RsmD from Eubacteriales is a methyltransferase that modifies a guanine in 16S ribosomal RNA. The site considered here is one face of a helix and the positively charged loop beside it.

Target sequence: MSGLRIIAGTSRGRRLKSPKGMSTRPTSDRVREALFNILSAQVPESSFLDLFSGTGAVAIEALSRGAARAVLVEKDRSSAAVIISNIKLCGLSECAEVLNLDAAKAIKLLGERKENFDLIFIDPPYKKGFEVPSLEKIQGNGLLNVGGIVVVESNKCDLPPERVGQLMVYRRERYGDTALTFYRHDI

Starting binder, a 64-residue helical miniprotein: DDEEEEDELKQDMIMSVLDKIDMDSIDLNLFNEFVEKIYSSPLEKAPAIVDEFMAKVKELQAKQ

Predicted starting complex, target first:
Amino acid sequence: MSGLRIIAGTSRGRRLKSPKGMSTRPTSDRVREALFNILSAQVPESSFLDLFSGTGAVAIEALSRGAARAVLVEKDRSSAAVIISNIKLCGLSECAEVLNLDAAKAIKLLGERKENFDLIFIDPPYKKGFEVPSLEKIQGNGLLNVGGIVVVESNKCDLPPERVGQLMVYRRERYGDTALTFYRHDI
Amino acid sequence: DDEEEEDELKQDMIMSVLDKIDMDSIDLNLFNEFVEKIYSSPLEKAPAIVDEFMAKVKELQAKQ
């Protein structure tokens, strides 16, 4: 499996591991670099939520670039174990929390805790229809801070809608077969 | 540097363990304690820490 590298920040150059036989493709280095180039002003001191974390590379990159904390959600226990190992490798354990739960349960739990986030990243398995329900649940549980941004990674042929409740698309980017869609509150 | 190289070797040992076990059969807190023990110990002690963890996992899986 590929050795994902942290691109910038305090953990730059650290090589992350993936579980053997991983069926979902992790966010590529190209897409991750582009994402954080776009979000560069928002990342320092932010709270970051990664709802379908995989190897943890996206949230770990956010932390490396100065995010204050991250919550990483991963339902697959082997993948969650890899995330724990990757976080420890990078020395980020004190600012990261791993939730071994499916996304819907994690969103509900975080809402009950009254947690909220400046940046939320959603990269679900393609063609499973998790995008819109996740956006709806994020809003219903109050997880997004004022001025916060939700980013959805999807296939270029399967873009999430322009509007979900009070979240409106303000930017879309395409990198090969991958699209990034950026939402913020309409206000 | 030498500390980063040591960390990479520790990571490789941890990943090798994950390849050998069924994570559905153990508590993630147990795994987290194992990872913490590896990183808080000299590299030379890592093989013994792995052996101890693997023995514990084998015991737990045998009860299932």

The target's helix runs through Arg77, Ala81, Val82, Ile84, Lys88 and Leu89, while the loop presents Arg14, Arg15, Lys17 and Lys20. Every structure and binding outcome here comes from computer prediction, not from measurement. Each trial is compared with the reference, the best design up to that point.

## Trial 1: V35Y

Val35, in the binder's second helix, rests against the target's Lys88. What does V35Y do?

Prediction: The variant scores far below the reference, and the starting design is kept. No reliable bound arrangement emerges. A tyrosine ring may be too bulky for the space that valine fills.

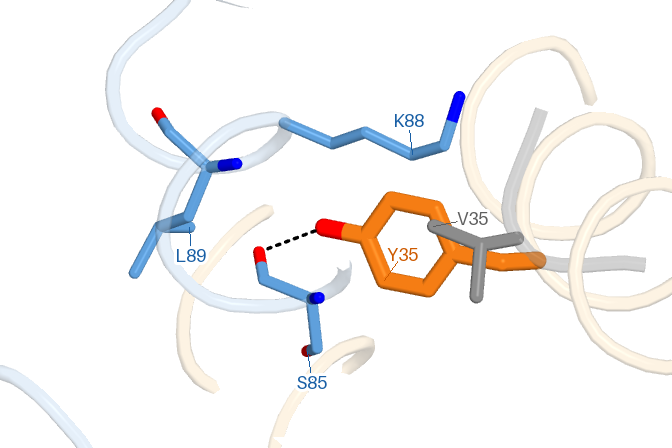
V35Y near the target's Ser85, Lys88 and Leu89, with the old side chain gray, the new one orange and target residues blue. Here and below, any dashes link polar atoms that lie close in one sampled model; the discussion ignores those that don't recur across predictions.

## Trial 2: L18K

Leu18, in the binder's first helix, lies against the target's Ala81 and Val82. How does L18K fare?

Prediction: Predicted binding is much weaker, so the reference stands. The binder can no longer be placed with confidence, probably because lysine brings a charge onto a nonpolar patch with nothing to neutralize it.

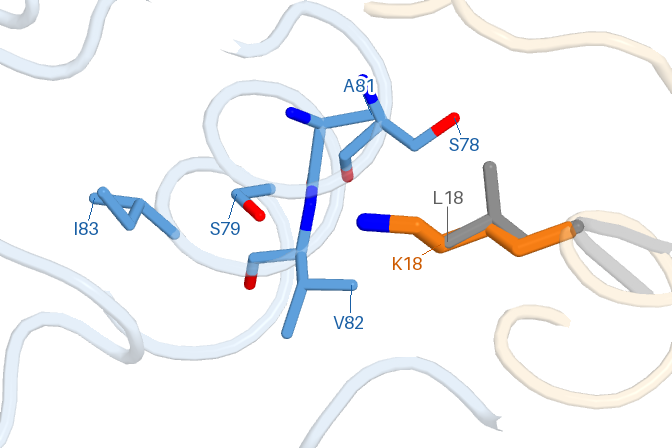
L18K, overlaid on the earlier design's pose, near the target's Ser78, Ala81 and Val82.

## Trial 3: L18I

L18I replaces the same leucine, next to the target's Ala81 and Val82, with its isomer. Does the rearrangement matter?

Prediction: This design scores above the reference and takes its place. Ile18 touches the same residues, and the binder's Met23 gains a backbone hydrogen bond to the target's Arg77. Isoleucine keeps the nonpolar character that lysine lacks, and its earlier branch point may seat the helix more snugly.

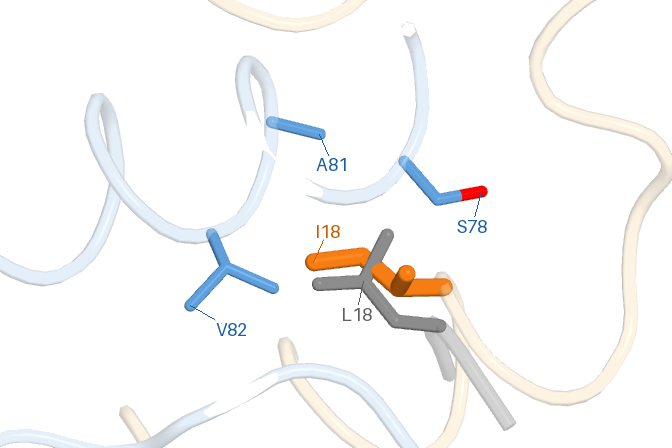
L18I beside the target's Ser78, Ala81 and Val82.

## Trial 4: Y39F

The binder's Tyr39, in the second helix, leans on the target's Lys88 and Leu89. What happens when Y39F removes its hydroxyl?

Prediction: Predicted binding is stronger, and Phe39 joins Ile18 in the reference. The ring keeps the same partners, so the contacts alone do not explain the gain. Possibly a fully nonpolar ring is easier to bury against leucine and the carbon chain of lysine.

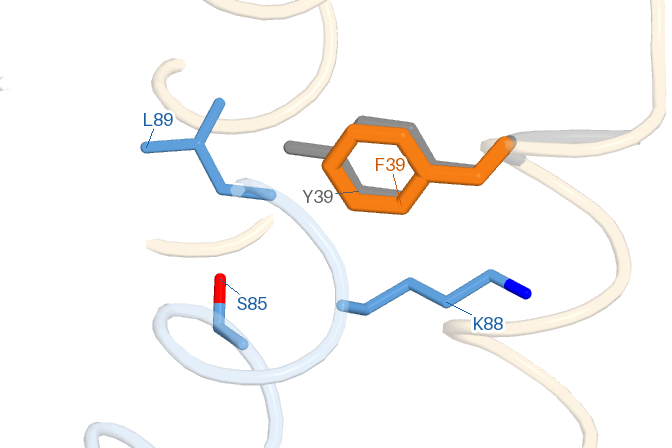
Y39F with the target's Ser85, Lys88 and Leu89.

## Trial 5: D24N

Asp24, in the loop between the binder's first and second helices, only grazes the target's Arg77. What follows when D24N removes its charge?

Prediction: The variant scores level with the reference and is not adopted. Asn24 is just as marginal a contact, suggesting that the charge contributes little.

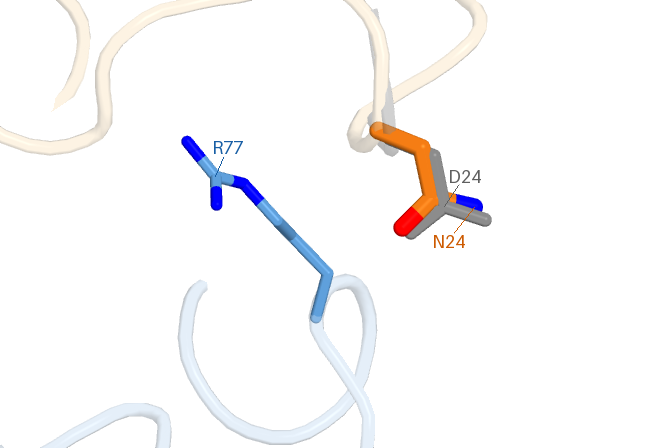
D24N near the target's Arg77.

## Trial 6: E36D

Glu36, in the binder's second helix, forms a salt bridge with the target's Lys88. How does the shorter acid of E36D compare?

Prediction: Predicted binding is essentially unchanged, and Glu36 stays. Asp36 preserves the bridge, although the binder's Val35 loses contact with the target's Ile84. Lysine's flexibility probably lets it reach either acid.

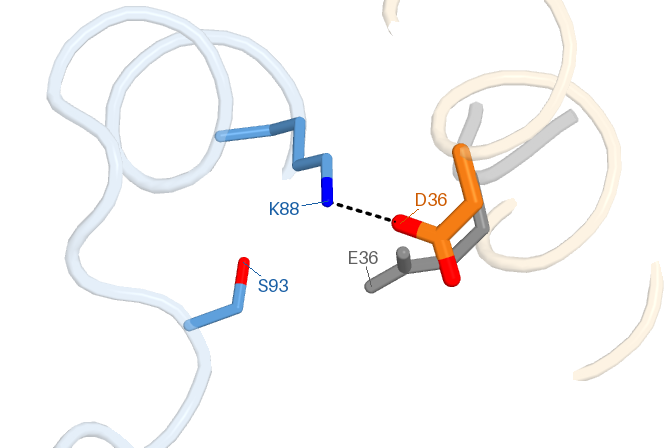
E36D with the target's Lys88 and Ser93.

## Trial 7: N32E

The binder's Asn32, also in the second helix, touches the target's Ile84. What is the effect of N32E?

Prediction: The two designs score about alike, so the reference holds. Glu32 still meets Ile84, while the binder's Val35 no longer does. The binder's Asp7 and Gln11 gain packing against the target's Leu89 and Ser85 respectively, and its Glu8 forms a salt bridge with Arg15. Extra contacts evidently need not improve a design.

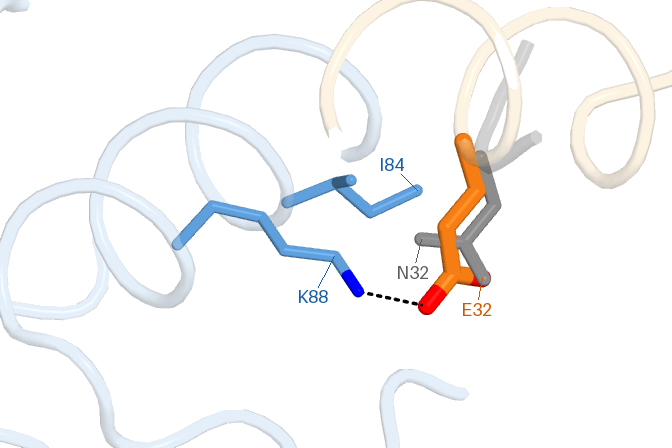
N32E near the target's Ile84 and Lys88.

## Trial 8: D24E

D24E lengthens the binder's loop aspartate, which skims the target's Arg77. Does the longer reach make a difference?

Prediction: There is no appreciable change, and the mutation is dropped. Glu24 does settle against Arg77, but without a salt bridge. This position seems too peripheral to matter much.

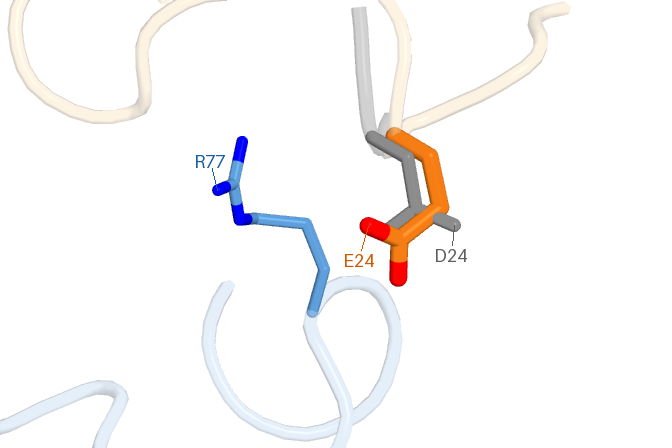
D24E beside the target's Arg77.

## Trial 9: D7E + E8Y + D24N

In the binder's first helix, Asp7 forms a salt bridge with the target's Arg14, and Glu8 has no persistent partner. Asp24 brushes the target's Arg77. What does D7E + E8Y + D24N do?

Prediction: The combination scores above the reference, and all three mutations are carried forward. Glu7 keeps the bridge and Asn24 remains marginal. Tyr8 lies against the target's Arg15 and Leu89 and hydrogen bonds to the Arg15 backbone, linking the target's loop and helix. That is a plausible source of the gain, and D24N alone is neutral, but this trial cannot separate the contributions.

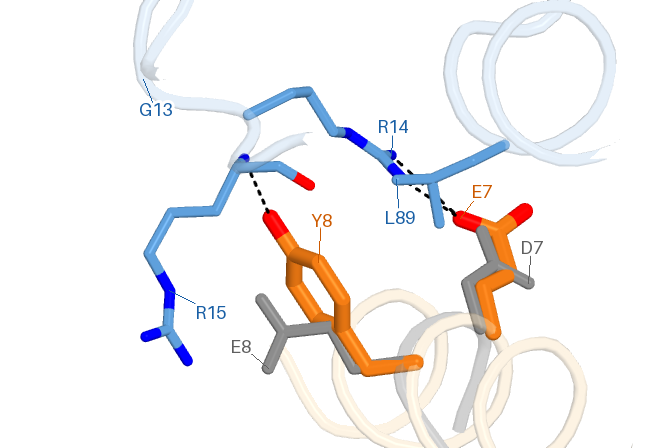
D7E and E8Y with the target's Gly13, Arg14, Arg15 and Leu89.

## Trial 10: Y8F

The binder's Tyr8 contacts the target's Arg15 and Leu89 and hydrogen bonds to the Arg15 backbone. How does Y8F, which leaves a plain ring, compare?

Prediction: Predicted binding is far weaker, and Tyr8 is retained. Phe8 touches Arg15 and Lys17 but loses both the hydrogen bond and Leu89. The binder's Glu4 gains salt bridges to the target's Arg5 and Arg15, and Glu7 reaches Leu89, yet these do not compensate. The hydroxyl probably anchors the ring, unlike at position 39, where it has no hydrogen bond to the target.

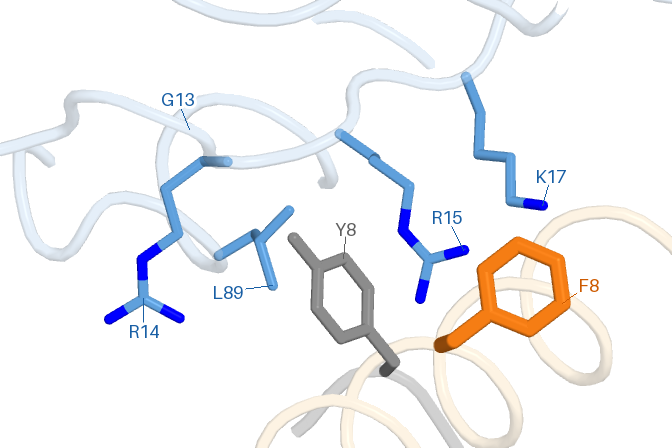
Y8F near the target's Arg14, Arg15, Lys17 and Leu89.

## Trial 11: D27P

Asp27, in the binder's loop just before the second helix, has only a glancing contact with the target's Arg77. What comes of D27P?

Prediction: The variant scores on a par with the reference and is set aside. Pro27 is equally peripheral, and the binder's Leu28 loses touch with the target's Asn100. The loop appears to accept proline's rigidity without profiting from it.

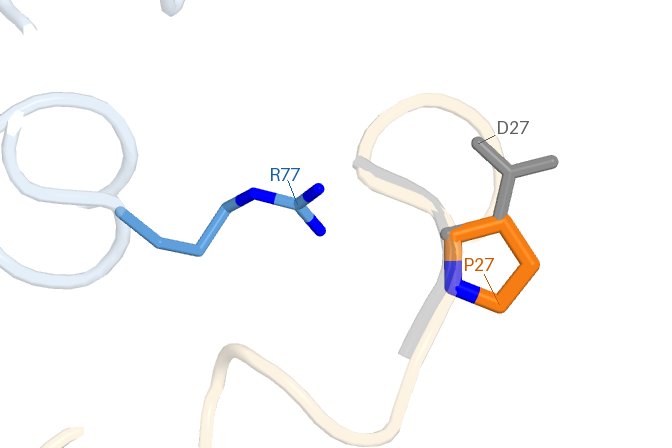
D27P near the target's Arg77.

## Trial 12: N24D + F31W + E36W

The binder's Asn24 skims the target's Arg77. In the second helix, Phe31 covers the target's Ala81 and Ile84, while Glu36 lies along Lys88 and pairs with its charge. How does N24D + F31W + E36W fare?

Prediction: It scores far below the reference, and none of the mutations is kept. Asp24 stays marginal. Trp31 keeps the phenylalanine's partners and adds a hydrogen bond to the Ala81 backbone, while Trp36 touches Lys88 without a salt bridge. Since position 24 has been tolerant, crowding at 31 or the lost charge at 36 is the likelier cause, though neither is tested alone.

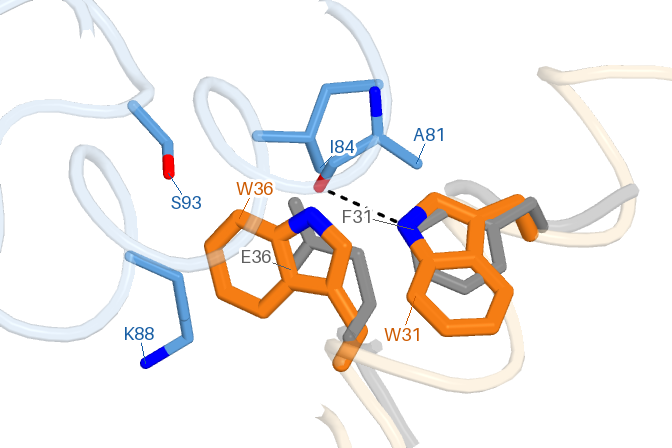
F31W and E36W with the target's Ala81, Ile84, Lys88 and Ser93.

## Trial 13: L43F

Leu43, in the binder's third helix, makes no lasting contact with the target. Does L43F alter the outcome?

Prediction: Predicted binding stays about the same, as does the reference. Phe43 also misses the target, which probably explains the indifference. Elsewhere, the binder's Asp19 stops resting against the target's Lys20.

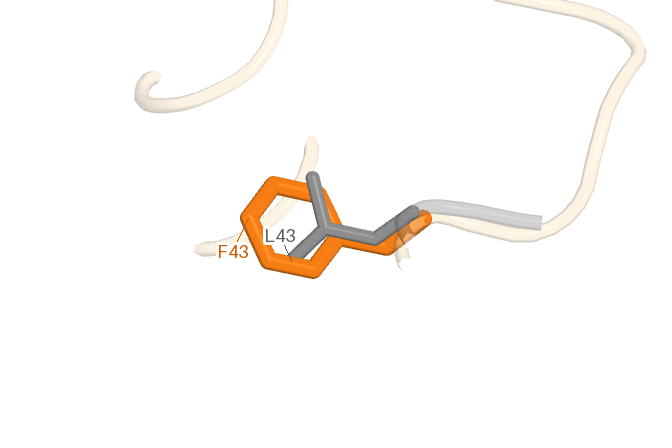
L43F, with no target residue close enough to show.

## Trial 14: E3Q

Glu3, near the start of the binder's first helix, has no regular partner on the target. What does neutralizing it with E3Q do?

Prediction: The design scores much like the reference, so Glu3 remains. Gln3 finds no partner either, and this charge seems dispensable despite the target's basic loop.

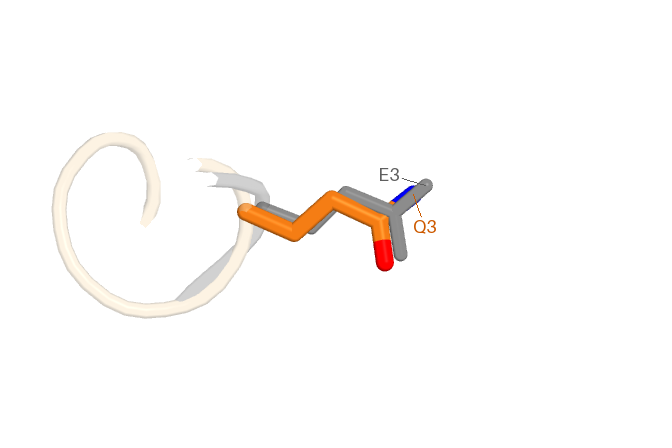
E3Q, with no target residue near enough to be drawn.

## Trial 15: I14V + E36D + D51N

The binder's Ile14, in the first helix, brushes the target's Ser85. Glu36 contacts Lys88 through packing and a salt bridge, and Asp51 in the third helix has no stable target contact. What results from I14V + E36D + D51N?

Prediction: Predicted binding is effectively unchanged, and the reference is kept. Val14 still only grazes Ser85, Asp36 maintains the bridge, and Asn51 stays clear of the target. These conservative swaps appear to leave the main interactions intact.

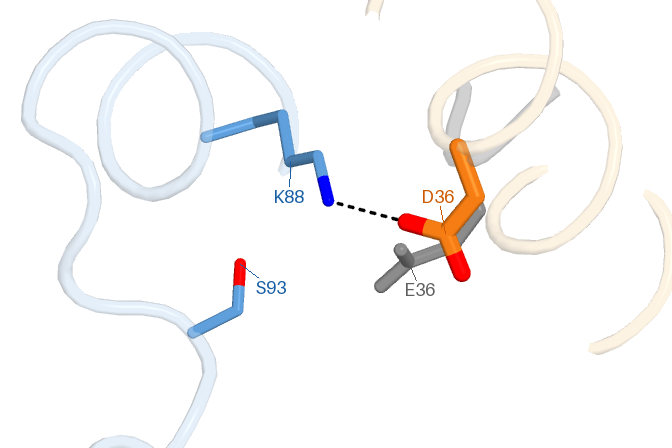
E36D beside the target's Lys88 and Ser93.

## What the target asks of a binder

The best design comes from trial 9 and carries D7E + E8Y + L18I + D24N + Y39F. It scores far above the starting design, with a confidently predicted interface.

Final sequence: DDEEEEEYLKQDMIMSVIDKIDMNSIDLNLFNEFVEKIFSSPLEKAPAIVDEFMAKVKELQAKQ

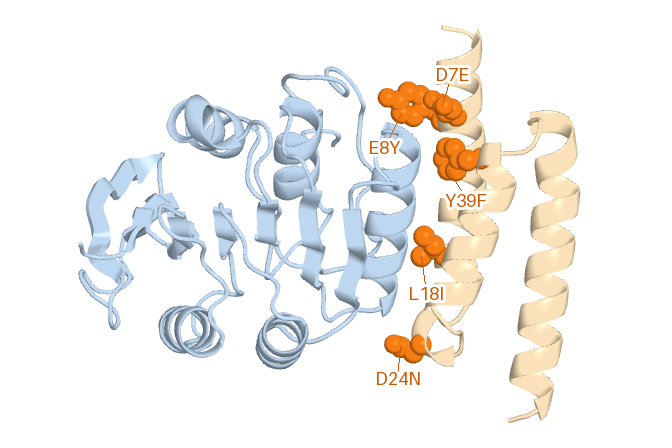
The final complex, with the target pale blue, the binder pale orange and side chains that differ from the start as orange spheres.

Along the target's helix, the predictions favor nonpolar side chains of modest or closely matched size: the binder's Ile18 against Ala81 and Val82, Val35 against Ile84 and Lys88, and Phe39 against Lys88 and Leu89. The binder's Met15, Met23, Leu28 and Phe31 extend this surface, though none is varied alone.

At the target's loop, they favor tyrosine at binder position 8, whose hydroxyl can engage the Arg15 backbone. Binder acids at 7, 12 and 36 pair with the target's Arg14, Lys17 and Lys88, and either acid serves at 36. The binder's Gln11, never varied, hydrogen bonds to the target's Ser85 and Asn86.

The predictions argue against lysine at binder position 18, tyrosine at 35, phenylalanine at 8, and the combination that puts tryptophan at both 31 and 36. The substitutions tried at 3, 14, 24, 27, 32, 43 and 51 show little effect of their own. Overall, the predictions favor a close nonpolar fit along the helix, with polar groups placed where the target offers them a partner.